Substitutions in a nanobody against a Luteibacter DUF2188 protein

The target is a DUF2188 domain-containing protein from Luteibacter.

Target sequence: MNDAGRPFRIFIFYPGMNERVWRVLLPGGAKHLFPTEGRAVEFALASASSATAGRMRRVEVLKETLSGGWMVLARPAAQ

Starting nanobody, numbered sequentially rather than by an antibody scheme: QVQLVESGGGVVQAGGSLRLSCAASGSVEYILIFAWYRQAPGNVRRLVAAIAEEEDFTNYEDSVRGRFTISRDNAENTVSLQMNSLKPEDTAIYYCNVLTEQSVDSPSQNSWGQGTQVTVSS

Predicted complex (target, then binder):
Amino acid sequence: MNDAGRPFRIFIFYPGMNERVWRVLLPGGAKHLFPTEGRAVEFALASASSATAGRMRRVEVLKETLSGGWMVLARPAAQ
Amino acid sequence: QVQLVESGGGVVQAGGSLRLSCAASGSVEYILIFAWYRQAPGNVRRLVAAIAEEEDFTNYEDSVRGRFTISRDNAENTVSLQMNSLKPEDTAIYYCNVLTEQSVDSPSQNSWGQGTQVTVSS
């Protein structure tokens, strides 16, 4: 798979044991902190929309679960 | 399928160091995230450190930041966790996990190995 075929990915990390912050990791290494899951999810989905407008049509938003796995919150529609 | 083998655990005195290693094999063409989790008795498994495809993308639990360093070797599909200045509260079973291109599309392929025990005595 070449780079043009790989999705743009946004990762939402569950808070650590001694903190209450949700972290959103964007491509390029930018990290954003939020006090709640809802705000982290809202930011990640908005960022995915901006990436689509910027001609990055395949965007996936992934969220870490409490048990240590990952789930897809949004999968891009290429059409 | 992905197979994960953790190693490097042991018993160490507080202030000591250990280096954990994890080799991933099987369907590992693109590993998006390597991660280390830990689970102490009576607690849920929680993230310790993660590293994305580019080695500058790291995320650390605050209690280990500055003491632990995650690194990956993409040629060998291996992740390591250098643990310095160990404390009794770091005592746990440490598990590695991966997020691959294939597991994004097939979440039932996520699995956990046996882990490696780290015990820090005071």

Every structure and every effect on binding described here is a computational prediction, not a laboratory measurement.

The first trial changes the binder's asparagine 59 to aspartate and leucine 99 to tyrosine. Asn59, in CDR2, rests on target Phe13, and Leu99, in CDR3, on target Phe11 and Trp70. Relative to the starting design, the pair makes the predicted interaction neither stronger nor weaker. The binder shifts, Asp59 adds salt bridges to target Arg23 and Lys31, and Tyr99 lies against target Leu62 and Trp70. Gains and losses may cancel. Only improvements are carried forward, so the starting design remains the parent, the best design so far.

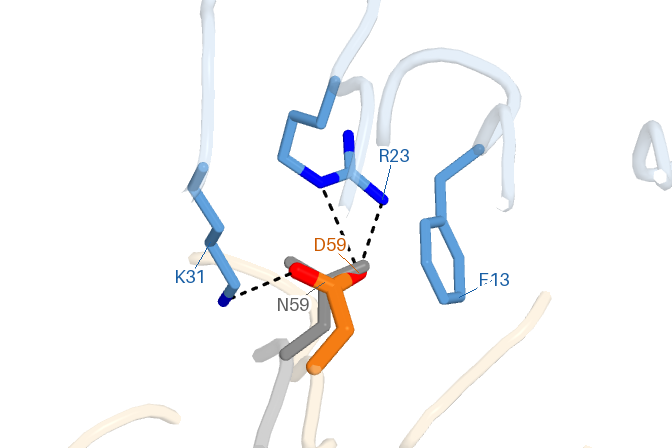
Asparagine 59 to aspartate beside target Phe13, Arg23 and Lys31, with the old side chain gray, the new one orange and target residues blue. In every panel, a dashed line is a polar contact in that particular model; the description keeps to bonds found in a majority of the models.

Trial 2 changes asparagine 110 to aspartate at a CDR3 position without a persistent target contact. The modelled complex appears as stable as the parent's. Asp110 finds no lasting partner either, which probably explains why its charge matters little.

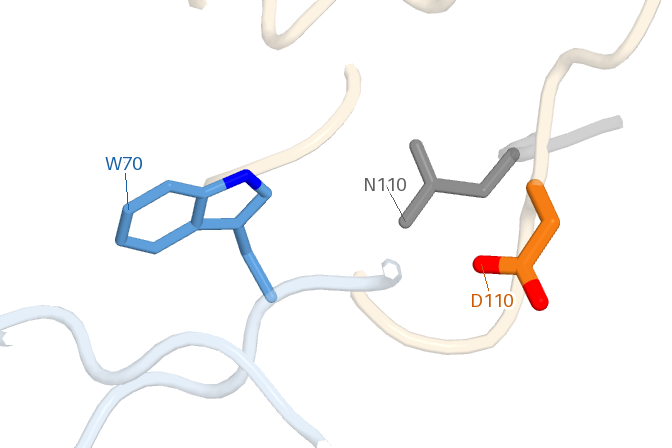
Asparagine 110 to aspartate, with target Trp70.

Trial 3 changes leucine 32 to lysine in CDR1, where the leucine lies against target Arg9. With lysine in place, predicted binding falls. No reliable arrangement of the complex emerges, so new contacts cannot be read, but repulsion between lysine and arginine is a plausible cause.

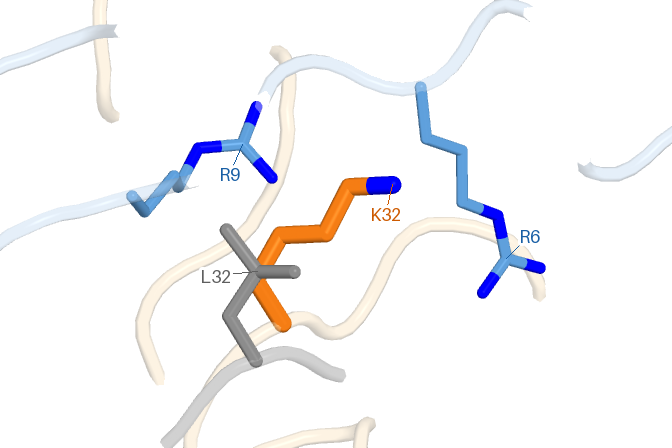
Leucine 32 to lysine, with target Arg6 and Arg9.

Trial 4 changes glutamate 53 to aspartate, shortening a CDR2 side chain that forms a salt bridge with target Arg6. The computed interaction is neither stronger nor weaker than the parent's. Asp53 loses the bridge, while binder Tyr30 gains a hydrogen bond to the same arginine. The bridge seems dispensable, or readily compensated.

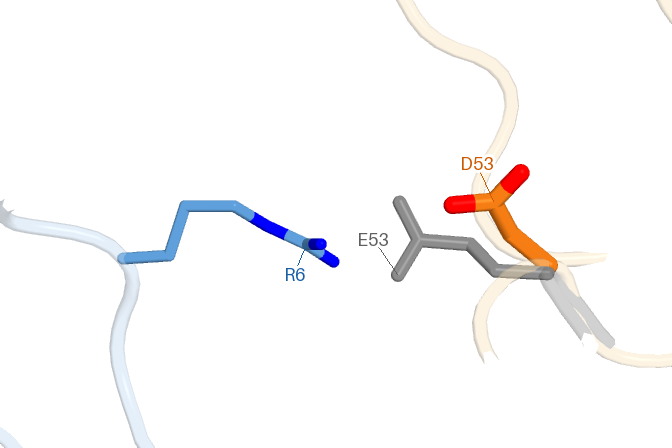
Glutamate 53 to aspartate, with target Arg6.

Trial 5 changes isoleucine 33 to alanine in CDR1, where the isoleucine sits against target Phe11 and Trp70. Carrying alanine, the modelled complex appears less stable than the parent's. The binder can no longer be placed with confidence. A methyl group is probably too small to cover these aromatic rings.

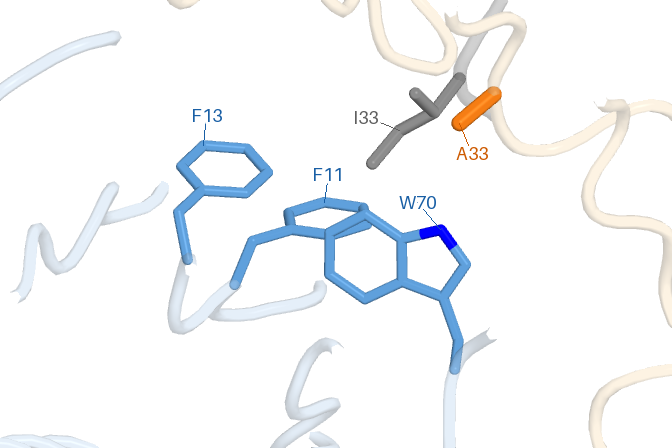
Isoleucine 33 to alanine, with target Phe11, Phe13 and Trp70.

Trial 6 changes aspartate 105 to tyrosine in CDR3. The aspartate pairs with target Arg75 but also lies near the negative charge of target Glu60. With tyrosine in place, predicted binding stays level. Tyr105 rests against Glu60 and hydrogen bonds to it, so turning a repulsion into a favorable contact may repay the lost salt bridge.

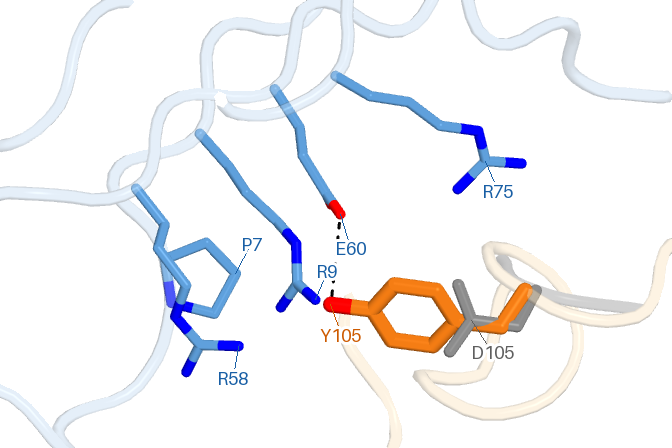
Aspartate 105 to tyrosine, with target residues including Arg58, Glu60 and Arg75.

Trial 7 combines asparagine 59 to leucine, at the contact with target Phe13, and leucine 99 to isoleucine, at the contact with target Phe11 and Trp70. Relative to the parent, the pair weakens the predicted interaction. Leu59 touches target Phe13 and Arg23, but Ile99 keeps only Trp70. Binder Ile33 also loses Trp70, and framework Tyr37 parts from target Gly68. Looser packing around the tryptophan may be responsible, though neither substitution can be blamed alone.

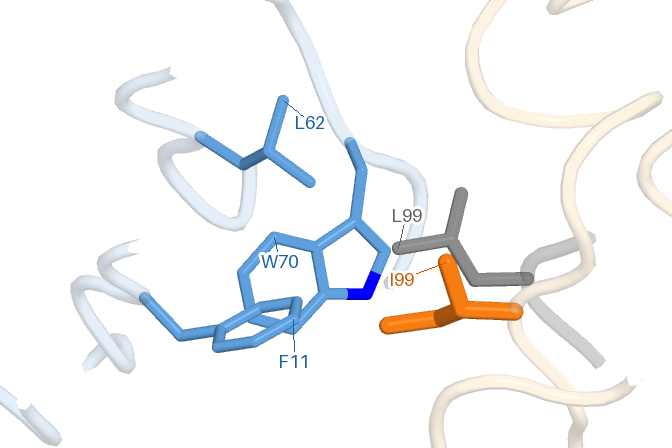
Leucine 99 to isoleucine, with target Phe11, Leu62 and Trp70.

Trial 8 changes alanine 52 to valine in CDR2, where the alanine makes no consistent contact with the target. Carrying valine, the modelled complex appears more stable than the parent's. Val52 reaches target Phe11, Phe13 and Leu25, suggesting that its branched side chain fills space beside a hydrophobic patch. Binder Glu54 also gains a salt bridge to target Arg57. This design becomes the parent.

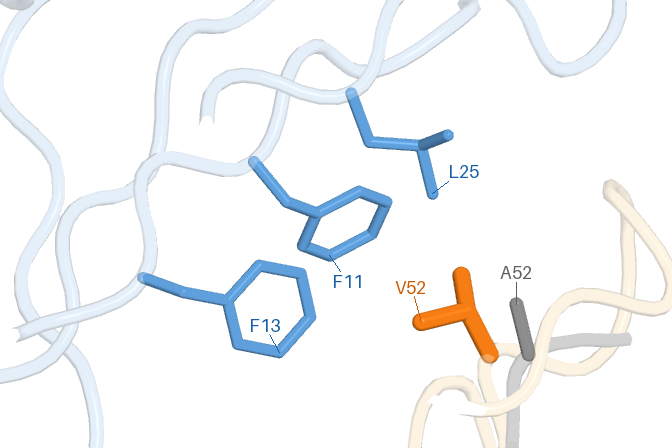
Alanine 52 to valine, with target Phe11, Phe13 and Leu25.

Trial 9 changes leucine 32 to valine and serine 106 to glycine. Leu32 leans on target Arg9, whereas Ser106, in CDR3, has no regular partner. With both in place, predicted binding rises. Val32 keeps Arg9 and adds target Phe11, while Gly106 makes no lasting contact. Elsewhere, binder Arg45 gains a hydrogen bond to the backbone of target Ser67, and binder Val52 loses target Phe13. Valine may fit more snugly, or glycine may let its loop relax, but the trial cannot separate these effects. Both substitutions pass into the new parent.

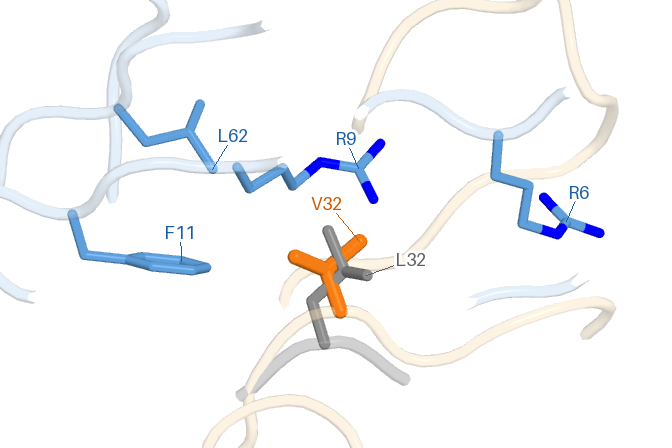
Leucine 32 to valine, with target Arg6, Arg9, Phe11 and Leu62.

Trial 10 changes isoleucine 33 to leucine at the contact with target Phe11 and Trp70. The substitution makes the computed interaction neither stronger nor weaker than the parent's. Leu33 meets the same rings, so hydrophobic bulk seems to matter more here than the position of the branch.

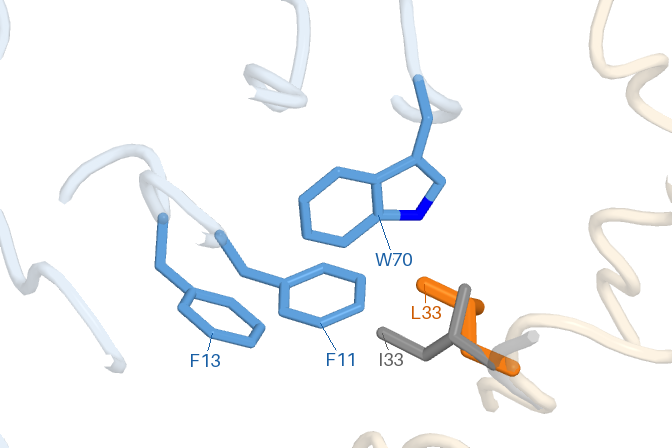
Isoleucine 33 to leucine, with target Phe11, Phe13 and Trp70.

Trial 11 changes serine 103 to threonine in CDR3, where the serine only grazes target Arg6. The modelled complex appears as stable as the parent's. Thr103 is just as peripheral, and its added methyl group apparently has nothing to fill.

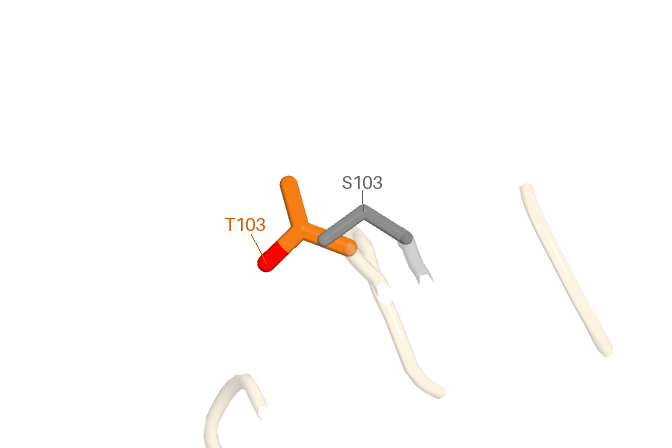
Serine 103 to threonine, with no target residue near enough to be drawn.

Trial 12 changes leucine 99 to phenylalanine. In the present parent, Leu99 lies against target Leu62 and Trp70. With phenylalanine in place, predicted binding stays level. The ring keeps the same partners, while binder Glu101 trades a salt bridge with target Arg6 for one with Arg75. The site seems to accept a larger hydrophobic group without rewarding it.

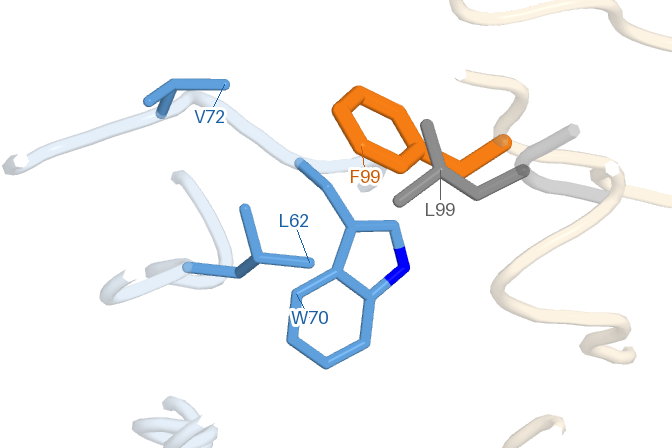
Leucine 99 to phenylalanine, with target Leu62, Trp70 and Val72.

Trial 13 changes valine 52 to threonine, replacing a methyl group with a hydroxyl in a side chain that now rests on target Phe11. Relative to the parent, the substitution strengthens the predicted interaction. Thr52 also rests on Phe11 and shows no new hydrogen bond to the target, so the contacts do not explain the gain. Threonine, which preserves valine's branched shape, is carried forward in the new parent.

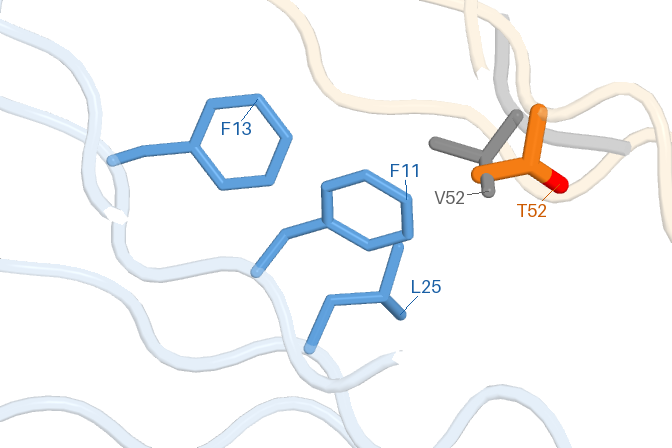
Valine 52 to threonine, with target Phe11, Phe13 and Leu25.

Trial 14 changes asparagine 59 to tyrosine and asparagine 97 to tyrosine. Asn59 sits on target Phe13, and Asn97, in CDR3, brushes target Gly69 and Trp70. Carrying both, the modelled complex appears less stable than the parent's. Tyr59 adds target Arg23, and Tyr97 settles on Gly69 and Trp70, hydrogen bonding to the latter's backbone. However, binder Ala50 loses Phe13 and binder Leu99 loses Trp70. One or both new rings may displace packing that is worth more than they supply.

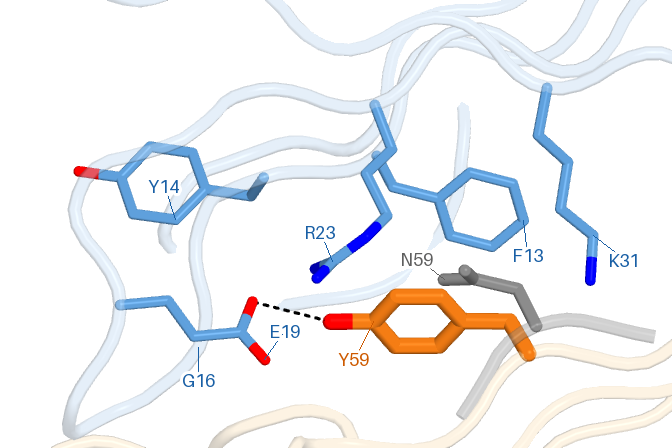
Asparagine 59 to tyrosine, with target residues including Phe13, Arg23 and Lys31.

Trial 15 repeats serine 103 to threonine, now in the parent containing Thr52, where the serine still skims target Arg6. Predicted binding stays level. Threonine makes the same marginal contact, consistent with a position at the rim of the interface.

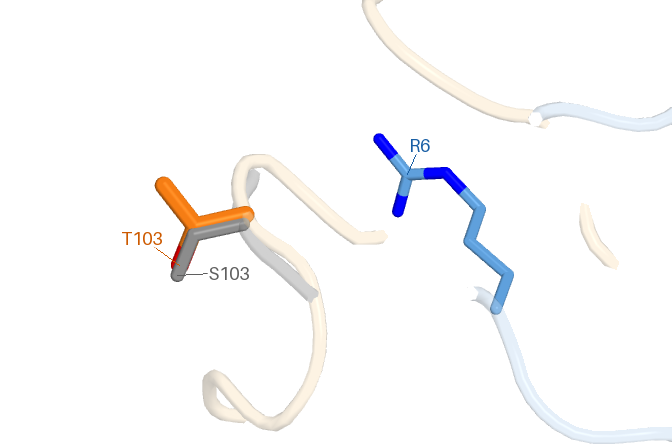
Serine 103 to threonine, with target Arg6.

Trial 16 changes aspartate 105 to arginine. Here Asp105 forms a salt bridge with target Arg58 and, through its backbone, a hydrogen bond with target Arg75. Relative to the parent, the charge reversal weakens the computed interaction. Arg105 holds no stable contact, and binder Tyr30, Arg45 and Glu54 lose contacts too. Since neutral tyrosine is tolerated in an earlier parent, repulsion from the target's arginines is a likelier cause than loss of the acid alone.

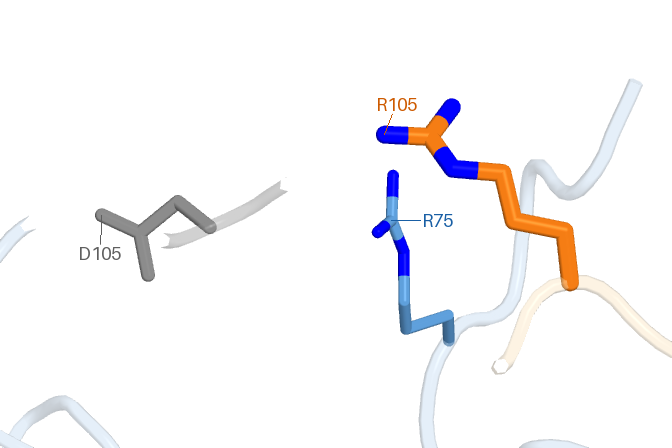
Aspartate 105 to arginine, with target Arg75 and the old binder superimposed on the new pose.

Trial 17 changes glutamate 54 to tryptophan in CDR2, where the glutamate lies along target Phe8. Carrying tryptophan, the modelled complex appears less stable than the parent's. Trp54 leaves Phe8 and makes only a glancing contact with target Met1. The indole may be too bulky for the glutamate's place, leaving a large hydrophobic group with little to cover.

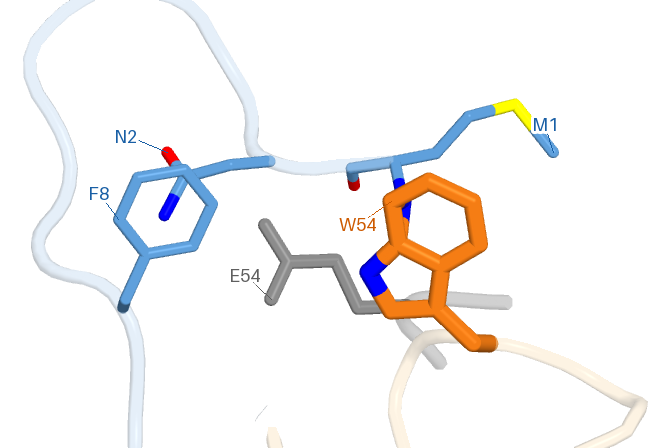
Glutamate 54 to tryptophan, with target Met1, Asn2 and Phe8.

Trial 18 changes serine 103 to tryptophan, greatly enlarging a residue in faint contact with target Arg6. With tryptophan in place, predicted binding stays level. Even this side chain scarcely reaches the arginine, which suggests that it points mostly into solvent.

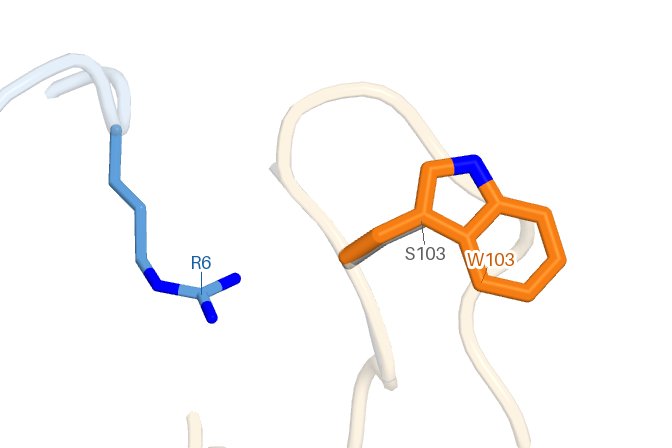
Serine 103 to tryptophan, with target Arg6.

Trial 19 revisits isoleucine 33 to alanine in the current parent, where Ile33 still covers target Phe11 and Trp70. The substitution makes the predicted interaction weaker. Ala33 loses Trp70 and hardly reaches Phe11, and new contacts near the target's amino terminus do not compensate. Together with the tolerance of leucine, this points to a need for hydrophobic bulk at position 33.

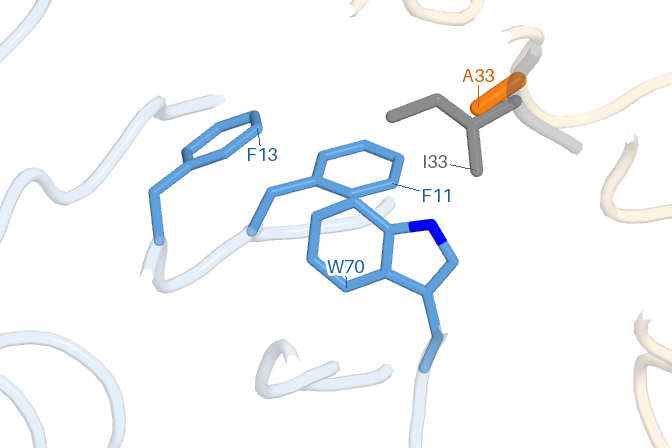
Isoleucine 33 to alanine, with target Phe11, Phe13 and Trp70.

The best design overall is that of trial 13, which is predicted to bind far better than the starting nanobody and has a confidently modelled interface. It carries leucine 32 to valine, alanine 52 to threonine and serine 106 to glycine.

Final sequence: QVQLVESGGGVVQAGGSLRLSCAASGSVEYIVIFAWYRQAPGNVRRLVAAITEEEDFTNYEDSVRGRFTISRDNAENTVSLQMNSLKPEDTAIYYCNVLTEQSVDGPSQNSWGQGTQVTVSS

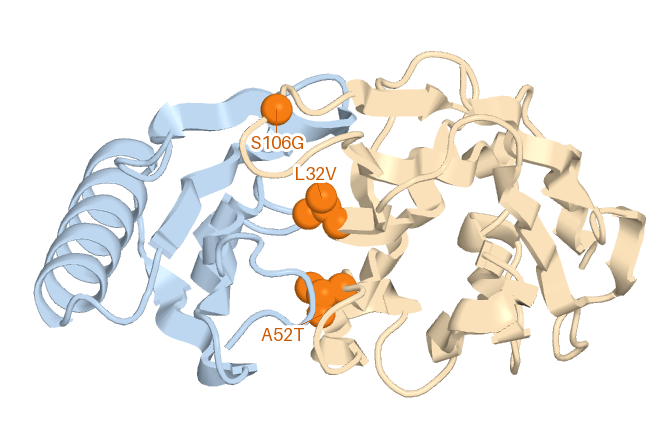
The whole final complex, with the target pale blue, the binder pale orange and the side chains that differ from the start as orange spheres.

The predictions favor a binder that covers the target's strand residues Phe11, Phe13, Leu62 and Trp70 with closely fitting, mostly hydrophobic side chains. Binder position 33 needs the bulk of isoleucine or leucine. Position 52 prefers a small branched residue, with threonine ahead of valine and valine ahead of alanine. Valine suits position 32, although its benefit is seen only together with Gly106, and position 99 accepts leucine or phenylalanine.

Around this core, the favored design sets acids against the target's arginines: binder Glu101 meets Arg6 and Arg9, binder Asp105 meets Arg58, and binder Asp62 meets Arg23. The binder's framework also takes part, with Tyr37 hydrogen bonded to target Glu64 and Leu47 against target Phe13. Of these binder positions only 105 is varied, and it tolerates tyrosine. Changes at binder positions 53, 103 and 110 make little predicted difference.

The predictions disfavor positive charge at binder positions 32 and 105, alanine at 33 and tryptophan at 54. They also disfavor Leu59 paired with Ile99, and Tyr59 paired with Tyr97, both of which make new contacts while disturbing existing packing on target Trp70.